# Editing a nanobody against O-succinylbenzoate-CoA ligase

The binder covered a surface of bacterial O-succinylbenzoate-CoA ligase made mostly of loops, with a strand on one side and a short stretch of helix on the other. Prolines and other nonpolar residues lay there among acidic side chains.

Target sequence: MATTGDMGYIDEDRYLYLVDRSSSLIITGGVNIYPQEIENELAVHEDIADVAIVGRAHDDLGKIPVAFVMLSDGVSEEGMAEQLTQWLGERIAKFKIPREFHFIDELPRTPTGKLVKRHLPDLEPVTG

Starting nanobody (VHH): EVQLVESGGGLVQAGGSLRLSCVASGITIERKLLAWYRQPPGNERDWVATIFDDLTNYADSVKGRFTVSRDNAKNTLYLQMNSLEPEDTATYYCWDYGNRIWGQGTLVTVSS

Modelled complex:
């Protein structure tokens, strides 16, 4: 009977989906940055398997964009932050480029593939 | 086979503290995205905290009172719960996002 697996599975999916309803808009120095724009650009990069853009609190700018990146199998993270910065520099405005890249083995997604950003680790504010 | 085993639950007075443990086997917890959830009696599971390396995040209801941590050498995830309130009464579960595996849970009861 699939009922037991359905109950636990379905409840978890609905629960994660419902709590991940907050806006992901990042405002950096008064400029709107939409994480989806950056995510869409990075998603076509052959070395990236998955990506999520979030805001990190910043004393002067309000928030800055930072990336959690899951690399493709066999890809080294050495030098990758600089490489992705240059790659994005040809594709989006410099101000929107993530200030940090955190390479992570998995992102918090529901079974249906929806990212639950609020479950990503929070980053301490950048001071001065 | 990946398994997560929670322990450390029990009965505690309001204002008290408990430390929960989640021992992992079949995976190495280093660099894994892991979480604590809780299920109050008769309710759905609520997210409590997430950890990746030394980075953490907390539900608003527990921020400042709960601390998630890990010991890679013991392959164990911890939840330190301080200033407990009756509303913290729940079965606490650890969760592995990558393998989509729950532990069996450990019951915490906070009496007023």
């Amino acid at each position: 009977m699939a009922t037991t697996g359905d109950m636990g599975y379905i409840d978890e999916d609905r629960y994660l989906y419902l709590v991940d309803r907050s806006s992901s808009l990042i405002i950096t120095g008064g400029v709107n940055i939409y994480p989806q724009e950056i995510e869409n650009e990075l998603a076509v990069h052959e070395d990236i398997a998955d990506v999520a853009i979030v805001g990190r609190a910043h004393d002067d700018l309000g928030k800055i964009p930072v990336a959690f990146v899951m690399l493709s199998d066999g890809v080294s993270e050495e030098g990758m932050a600089e490489q992705l910065t240059q790659w994005l520099g040809e594709r989006i405005a410099k101000f929107k480029i993530p200030r940090e890249f955190h390479f992570i083995d998995e992102l918090p997604r529901t079974p249906t593939g929806k990212l639950v950003k609020r479950h990503l680790p929070d980053l301490e504010p950048v001071t001065g | 086979e990946v398994q997560l085993v929670e322990s450390g639950g029990g009965l505690v007075q309001a204002g008290g503290s408990l430390r929960l443990s989640c021992v992992a086997s079949g995976i190495t917890i280093e660099r894994k995205l892991l979480a604590w959830y809780r299920q109050p009696p008769g309710n759905e599971r609520d997210w409590v905290a997430t950890i990746f390396d030394d980075l953490t995040n907390y539900a608003d209801s527990v921020k400042g009172r709960f601390t998630v941590s890990r010991d890679n050498a013991k392959n164990t995830l911890y939840l330190q719960m301080n200033s407990l309130e009756p509303e913290d009464t729940a079965t606490y579960y650890c969760w592995d996002y990558g393998n989509r595996i729950w532990g069996q849970g450990t019951l915490v009861t906070v009496s007023s």

All structures and binding outcomes below came from computation, and none was measured. Residues are numbered sequentially along each chain, not by an antibody scheme. Each variant was compared with the parent sequence, meaning the best design up to that point.

## 1. I to L at position 29

Changing I to L at position 29 in CDR1 left predicted binding about the same. Neither side chain kept regular contact with the target, so the swap between similar nonpolar residues had little to act on. The parent sequence was retained.

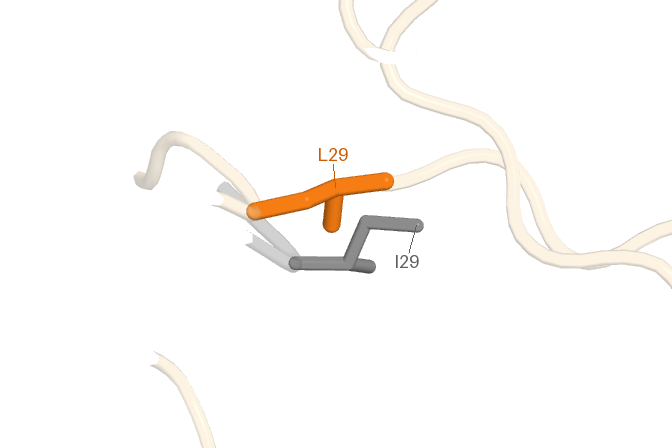
I to L at position 29, with no target residue near enough to draw; close-ups show the old side chain in gray, the new in orange and target residues in blue. Each close-up shows one of several predicted models, with close polar atoms joined by dashes; the text counts only contacts that most of the models share.

## 2. T to Y at position 50

With T to Y at position 50 in CDR2, predicted binding was far weaker. T50 had rested against target H119 and hydrogen-bonded to its backbone. The variant could not be placed reliably, perhaps because tyrosine is too large to put its hydroxyl where threonine did. The edit was dropped.

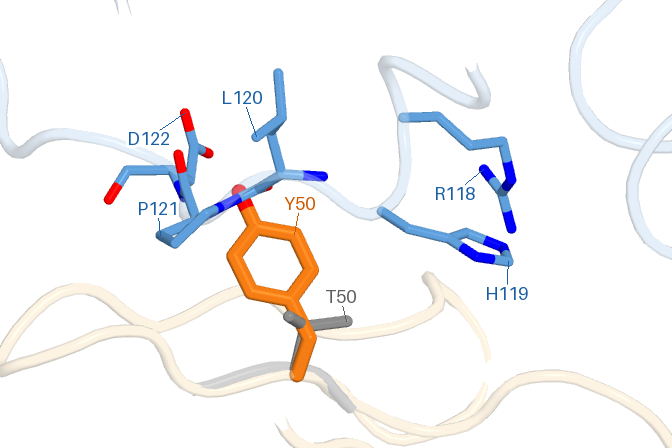
T to Y at position 50, with the variant laid onto the earlier pose beside target R118 to D122.

## 3. L to Q at position 55

The edit L to Q at position 55 in CDR2 greatly weakened predicted binding and was discarded. Leucine had lain against target P121 and L123. No dependable binding mode emerged for glutamine, whose polar amide probably suited these nonpolar neighbors poorly.

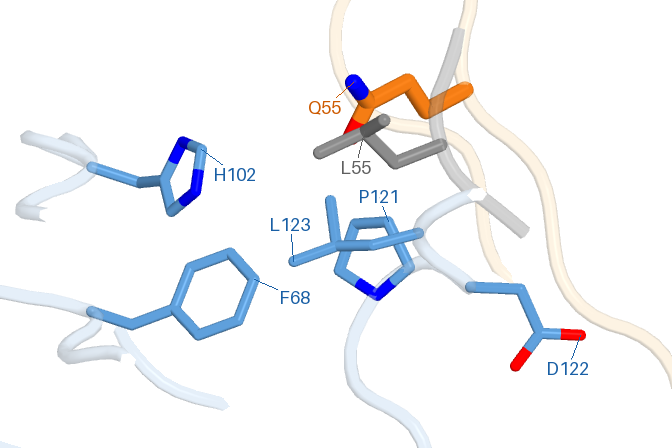
L to Q at position 55, near target F68, H102, P121, D122 and L123.

## 4. Y to D at position 97

After Y to D at position 97 in CDR3, predicted binding fell sharply. Tyrosine had covered target P108 and hydrogen-bonded to target H119. Aspartate lacks both the ring and the reach, which may explain why the variant's placement was uncertain. Y97 stayed.

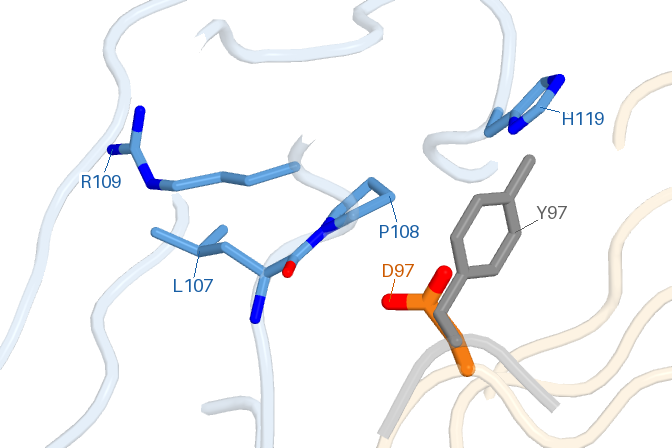
Y to D at position 97, near target L107, P108, R109 and H119.

## 5. R to F at position 100

Changing R to F at position 100 in CDR3 made predicted binding stronger. Arginine had contacted target P111, and phenylalanine lay against both T110 and P111. An uncharged ring plausibly made a better cover for this proline-containing loop. The variant became the parent sequence.

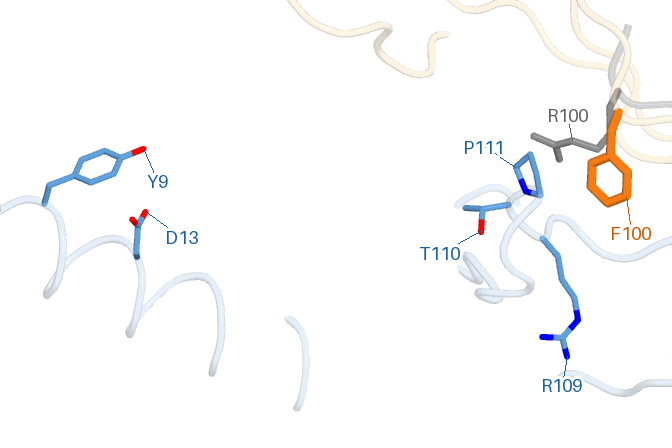
R to F at position 100, with target T110, P111 and nearby residues.

## 6. T to V at position 56

Predicted binding weakened with T to V at position 56 in CDR2. T56 had formed a backbone-to-backbone hydrogen bond with target D122, whereas valine only grazed that residue. Binder K63 gained a salt bridge to D122, but binder L33 lost target P121 and binder Y37 lost a hydrogen bond to target H119. These scattered changes suggested a shift in seating, and the edit was dropped.

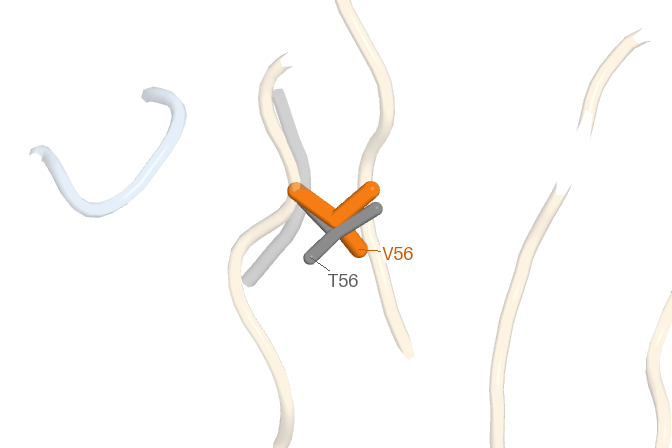
T to V at position 56, with no target residue close enough to draw.

## 7. N to D at position 57

The edit N to D at position 57 in CDR2 gave much weaker predicted binding, with no trustworthy complex. Asparagine had hydrogen-bonded to the backbone of target R118 and L120 and touched P121 and D122. Aspartate cannot donate side-chain hydrogen bonds to backbone carbonyls, and its charge may have repelled D122. N57 was kept.

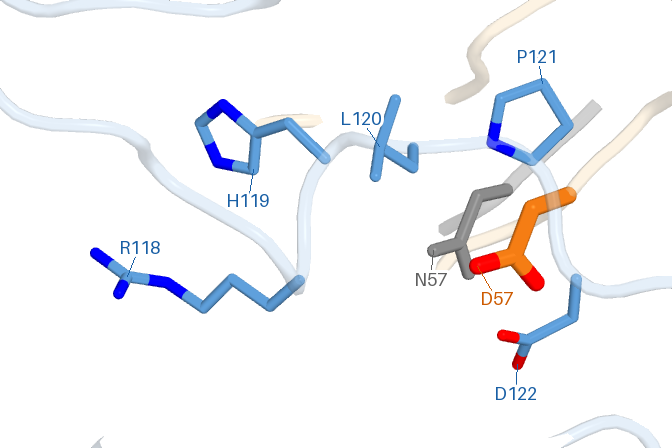
N to D at position 57, beside target R118 to D122.

## 8. L to W at position 55

With L to W at position 55, predicted binding dropped steeply and the binder's position became uncertain. Tryptophan is largely nonpolar, but it may have been too bulky for leucine's place against target P121 and L123. Together with the glutamine variant, this suggested that both size and polarity mattered. Leucine remained.

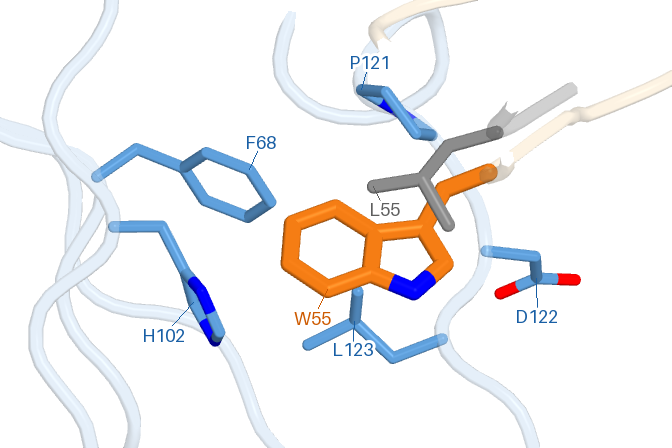
L to W at position 55, near target F68, H102, P121, D122 and L123.

## 9. T to I at position 56

Changing T to I at position 56 left predicted binding far weaker, with no reliable arrangement of the chains. The parent's bond to target D122 used only backbone atoms, so the contacts did not directly explain this. Isoleucine and valine both lack threonine's hydroxyl, which may have helped shape this segment. T56 stayed.

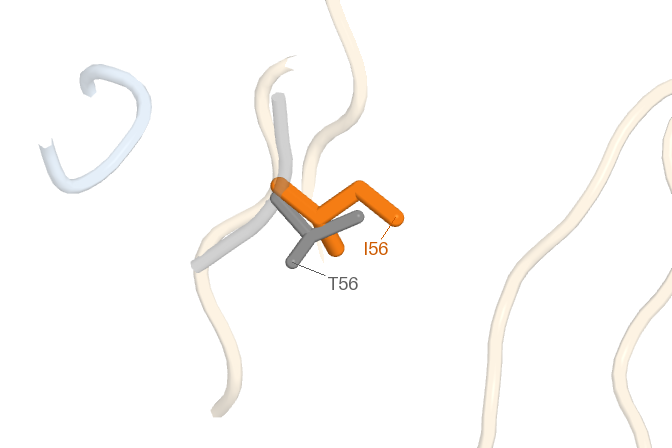
T to I at position 56, with no target residue in drawing range.

## 10. D to K at position 53

Predicted binding grew stronger with D to K at position 53 in CDR2. Aspartate had made no lasting target contact, and lysine merely brushed target F103. Elsewhere, binder K32 gained a salt bridge to target E106, while binder Y37 lost its hydrogen bond to target H119. The benefit was probably indirect, perhaps from reversing a negative charge near an acidic surface. This variant became the parent sequence.

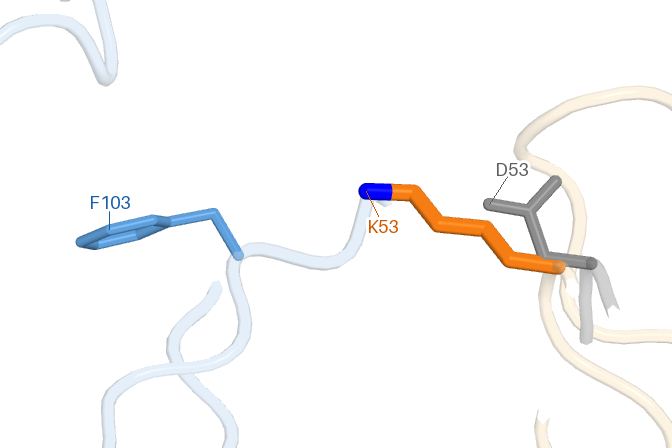
D to K at position 53, beside target F103.

## 11. T to I at position 50

The edit T to I at position 50 weakened predicted binding greatly and was rejected. Isoleucine still touched target H119 but lost the hydrogen bond to its backbone, and binder L33 lost contact with target P121. Alongside the tyrosine variant, this pointed to a need for a small side chain with a well-placed hydroxyl.

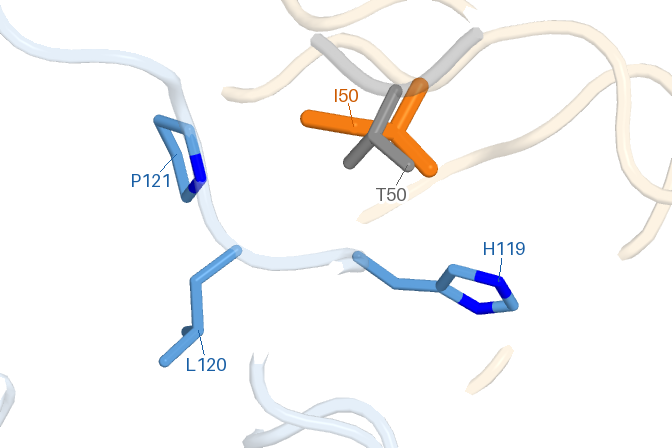
T to I at position 50, near target H119, L120 and P121.

## 12. R to Y at position 31

With R to Y at position 31 in CDR1, predicted binding was weaker. Arginine's salt bridge to target E77 disappeared, and tyrosine made only glancing contact with target D105. Binder Y37 regained its hydrogen bond to target H119, apparently too little to offset the lost charge pair. R31 was retained.

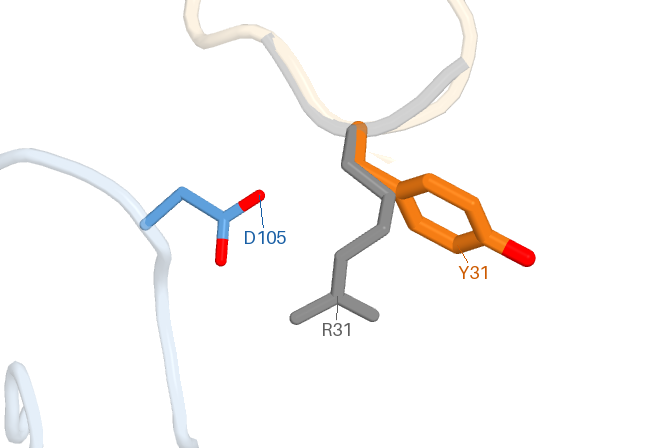
R to Y at position 31, near target D105, with the old binder laid onto the new pose.

## 13. Y to L at position 97

Changing Y to L at position 97 caused a large loss of predicted binding, and the variant found no convincing placement. Leucine could in principle cover target P108, but it could not hydrogen-bond to target H119. Since aspartate had also fared badly, the site seemed to favor ring and hydroxyl together. The edit was dropped.

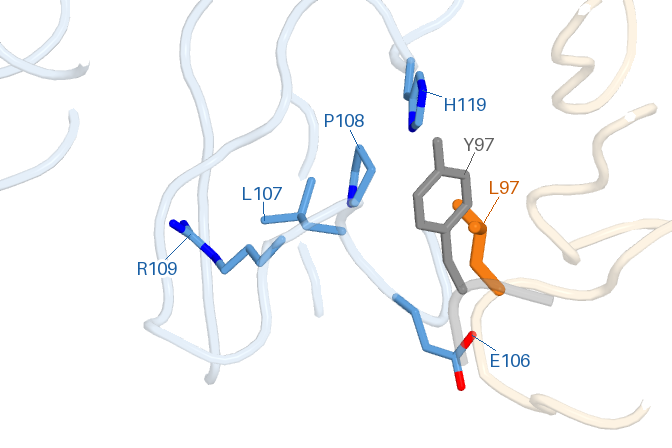
Y to L at position 97, near target E106 to R109 and H119.

## 14. F to W at position 52

Predicted binding strengthened after F to W at position 52 in CDR2. In the parent sequence, phenylalanine had contacted only target I104. Tryptophan kept that contact and reached target F68, H102, F103 and P121, so its larger ring system probably filled space left open against the strands. The edit was carried forward.

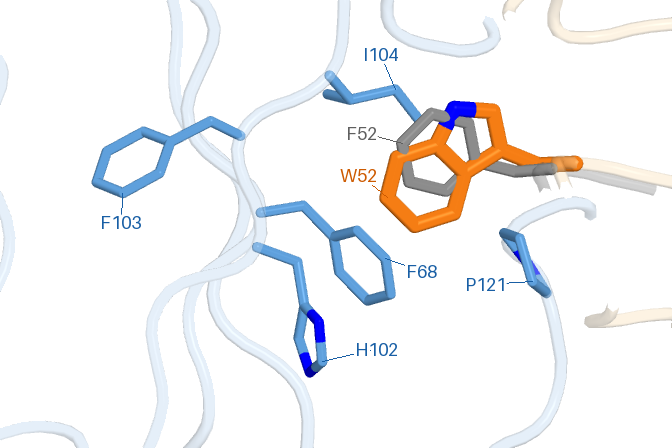
F to W at position 52, among target F68, H102, F103, I104 and P121.

## 15. K to A at position 32

The edit K to A at position 32 in CDR1 made predicted binding much weaker. Lysine had formed a salt bridge with target E106, which the short, neutral alanine scarcely reached. This supported the idea that the bridge gained in variant 10 mattered. K32 stayed.

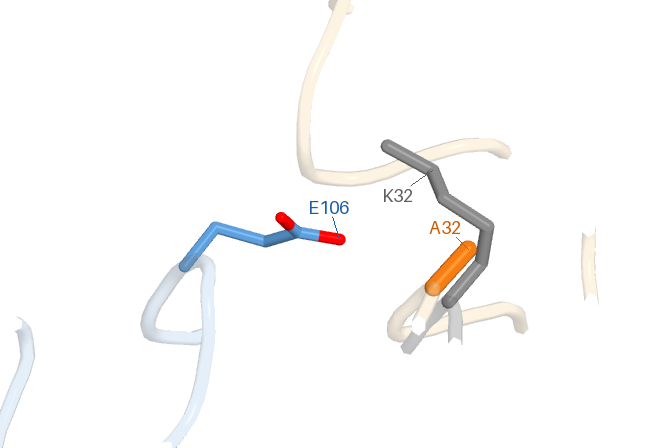
K to A at position 32, beside target E106.

## 16. L to M at position 33

With L to M at position 33 in CDR1, predicted binding weakened. Methionine preserved the backbone hydrogen bond to target E106 and the contacts with E106, P108 and P121, but exchanged target L107 for I104. Branched leucine may have fitted more snugly, though such similar contacts left the cause unclear. The edit was not kept.

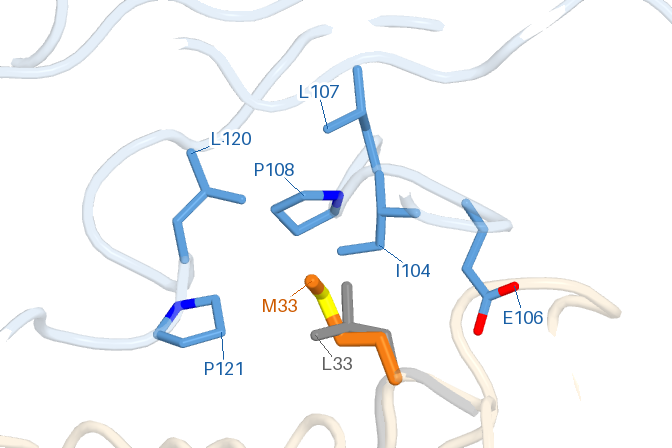
L to M at position 33, among target I104, E106, L107, P108, L120 and P121.

## 17. L to P at position 33

Changing L to P at position 33 sharply weakened predicted binding. Proline, which has no backbone NH, touched target E106 but lost the hydrogen bond to it and the contacts with L107, P108 and P121. Binder W95 picked up target P111, but binder R31 lost its bridge to E77, T50 its bond to H119 and W52 its contact with H102. The disruption thus appeared to spread across the interface, and leucine was retained.

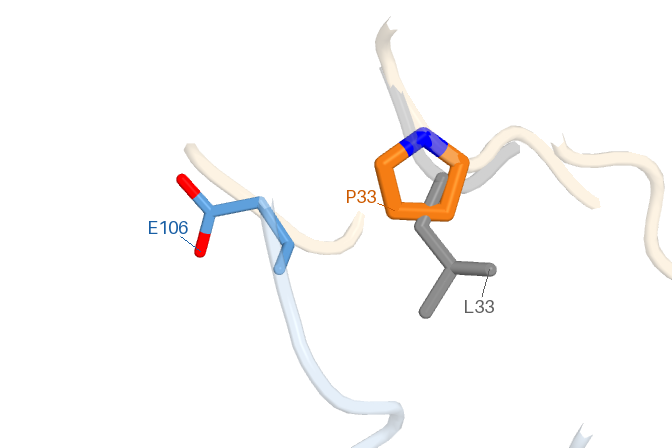
L to P at position 33, beside target E106, with the old binder laid onto the new pose.

## The resulting design

The best design was variant 14, which combined R to F at position 100, D to K at position 53 and F to W at position 52. Its predicted binding was far stronger than that of the starting nanobody, and its interface was modelled with confidence.

Final sequence: EVQLVESGGGLVQAGGSLRLSCVASGITIERKLLAWYRQPPGNERDWVATIWKDLTNYADSVKGRFTVSRDNAKNTLYLQMNSLEPEDTATYYCWDYGNFIWGQGTLVTVSS

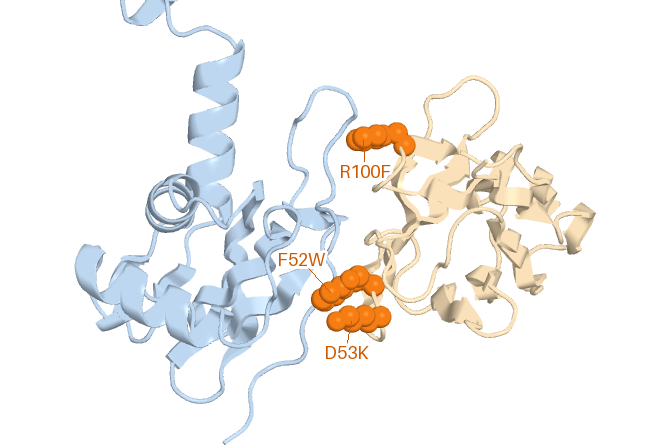
The final complex, with the target in pale blue, the binder in pale orange and side chains that differ from the start as orange spheres.

## What the predictions favor on this target

The predictions favored positive charge toward the target's acidic residues: binder R31 paired with E77 and D105, and binder K32 with E106. Lysine at position 53 helped despite little direct contact.

Nonpolar patches called for side chains of matching size. Binder W52 spread over the target's strands and P121, and F100 covered target P111. Leucine was preferred at position 33, against target E106 to P108 and P121, and at position 55, against P121.

Around target R118 to D122, the predictions favored specific hydrogen bonds: from binder T50 and N57 to the target backbone, from the backbone of T56 to D122, and from Y97 to H119. Changes to avoid were removing the positive charge at 31 or 32, proline at 33, bulkier residues at 50 or 55, glutamine at 55, nonpolar replacements at 56, aspartate at 57 and loss of the tyrosine at 97.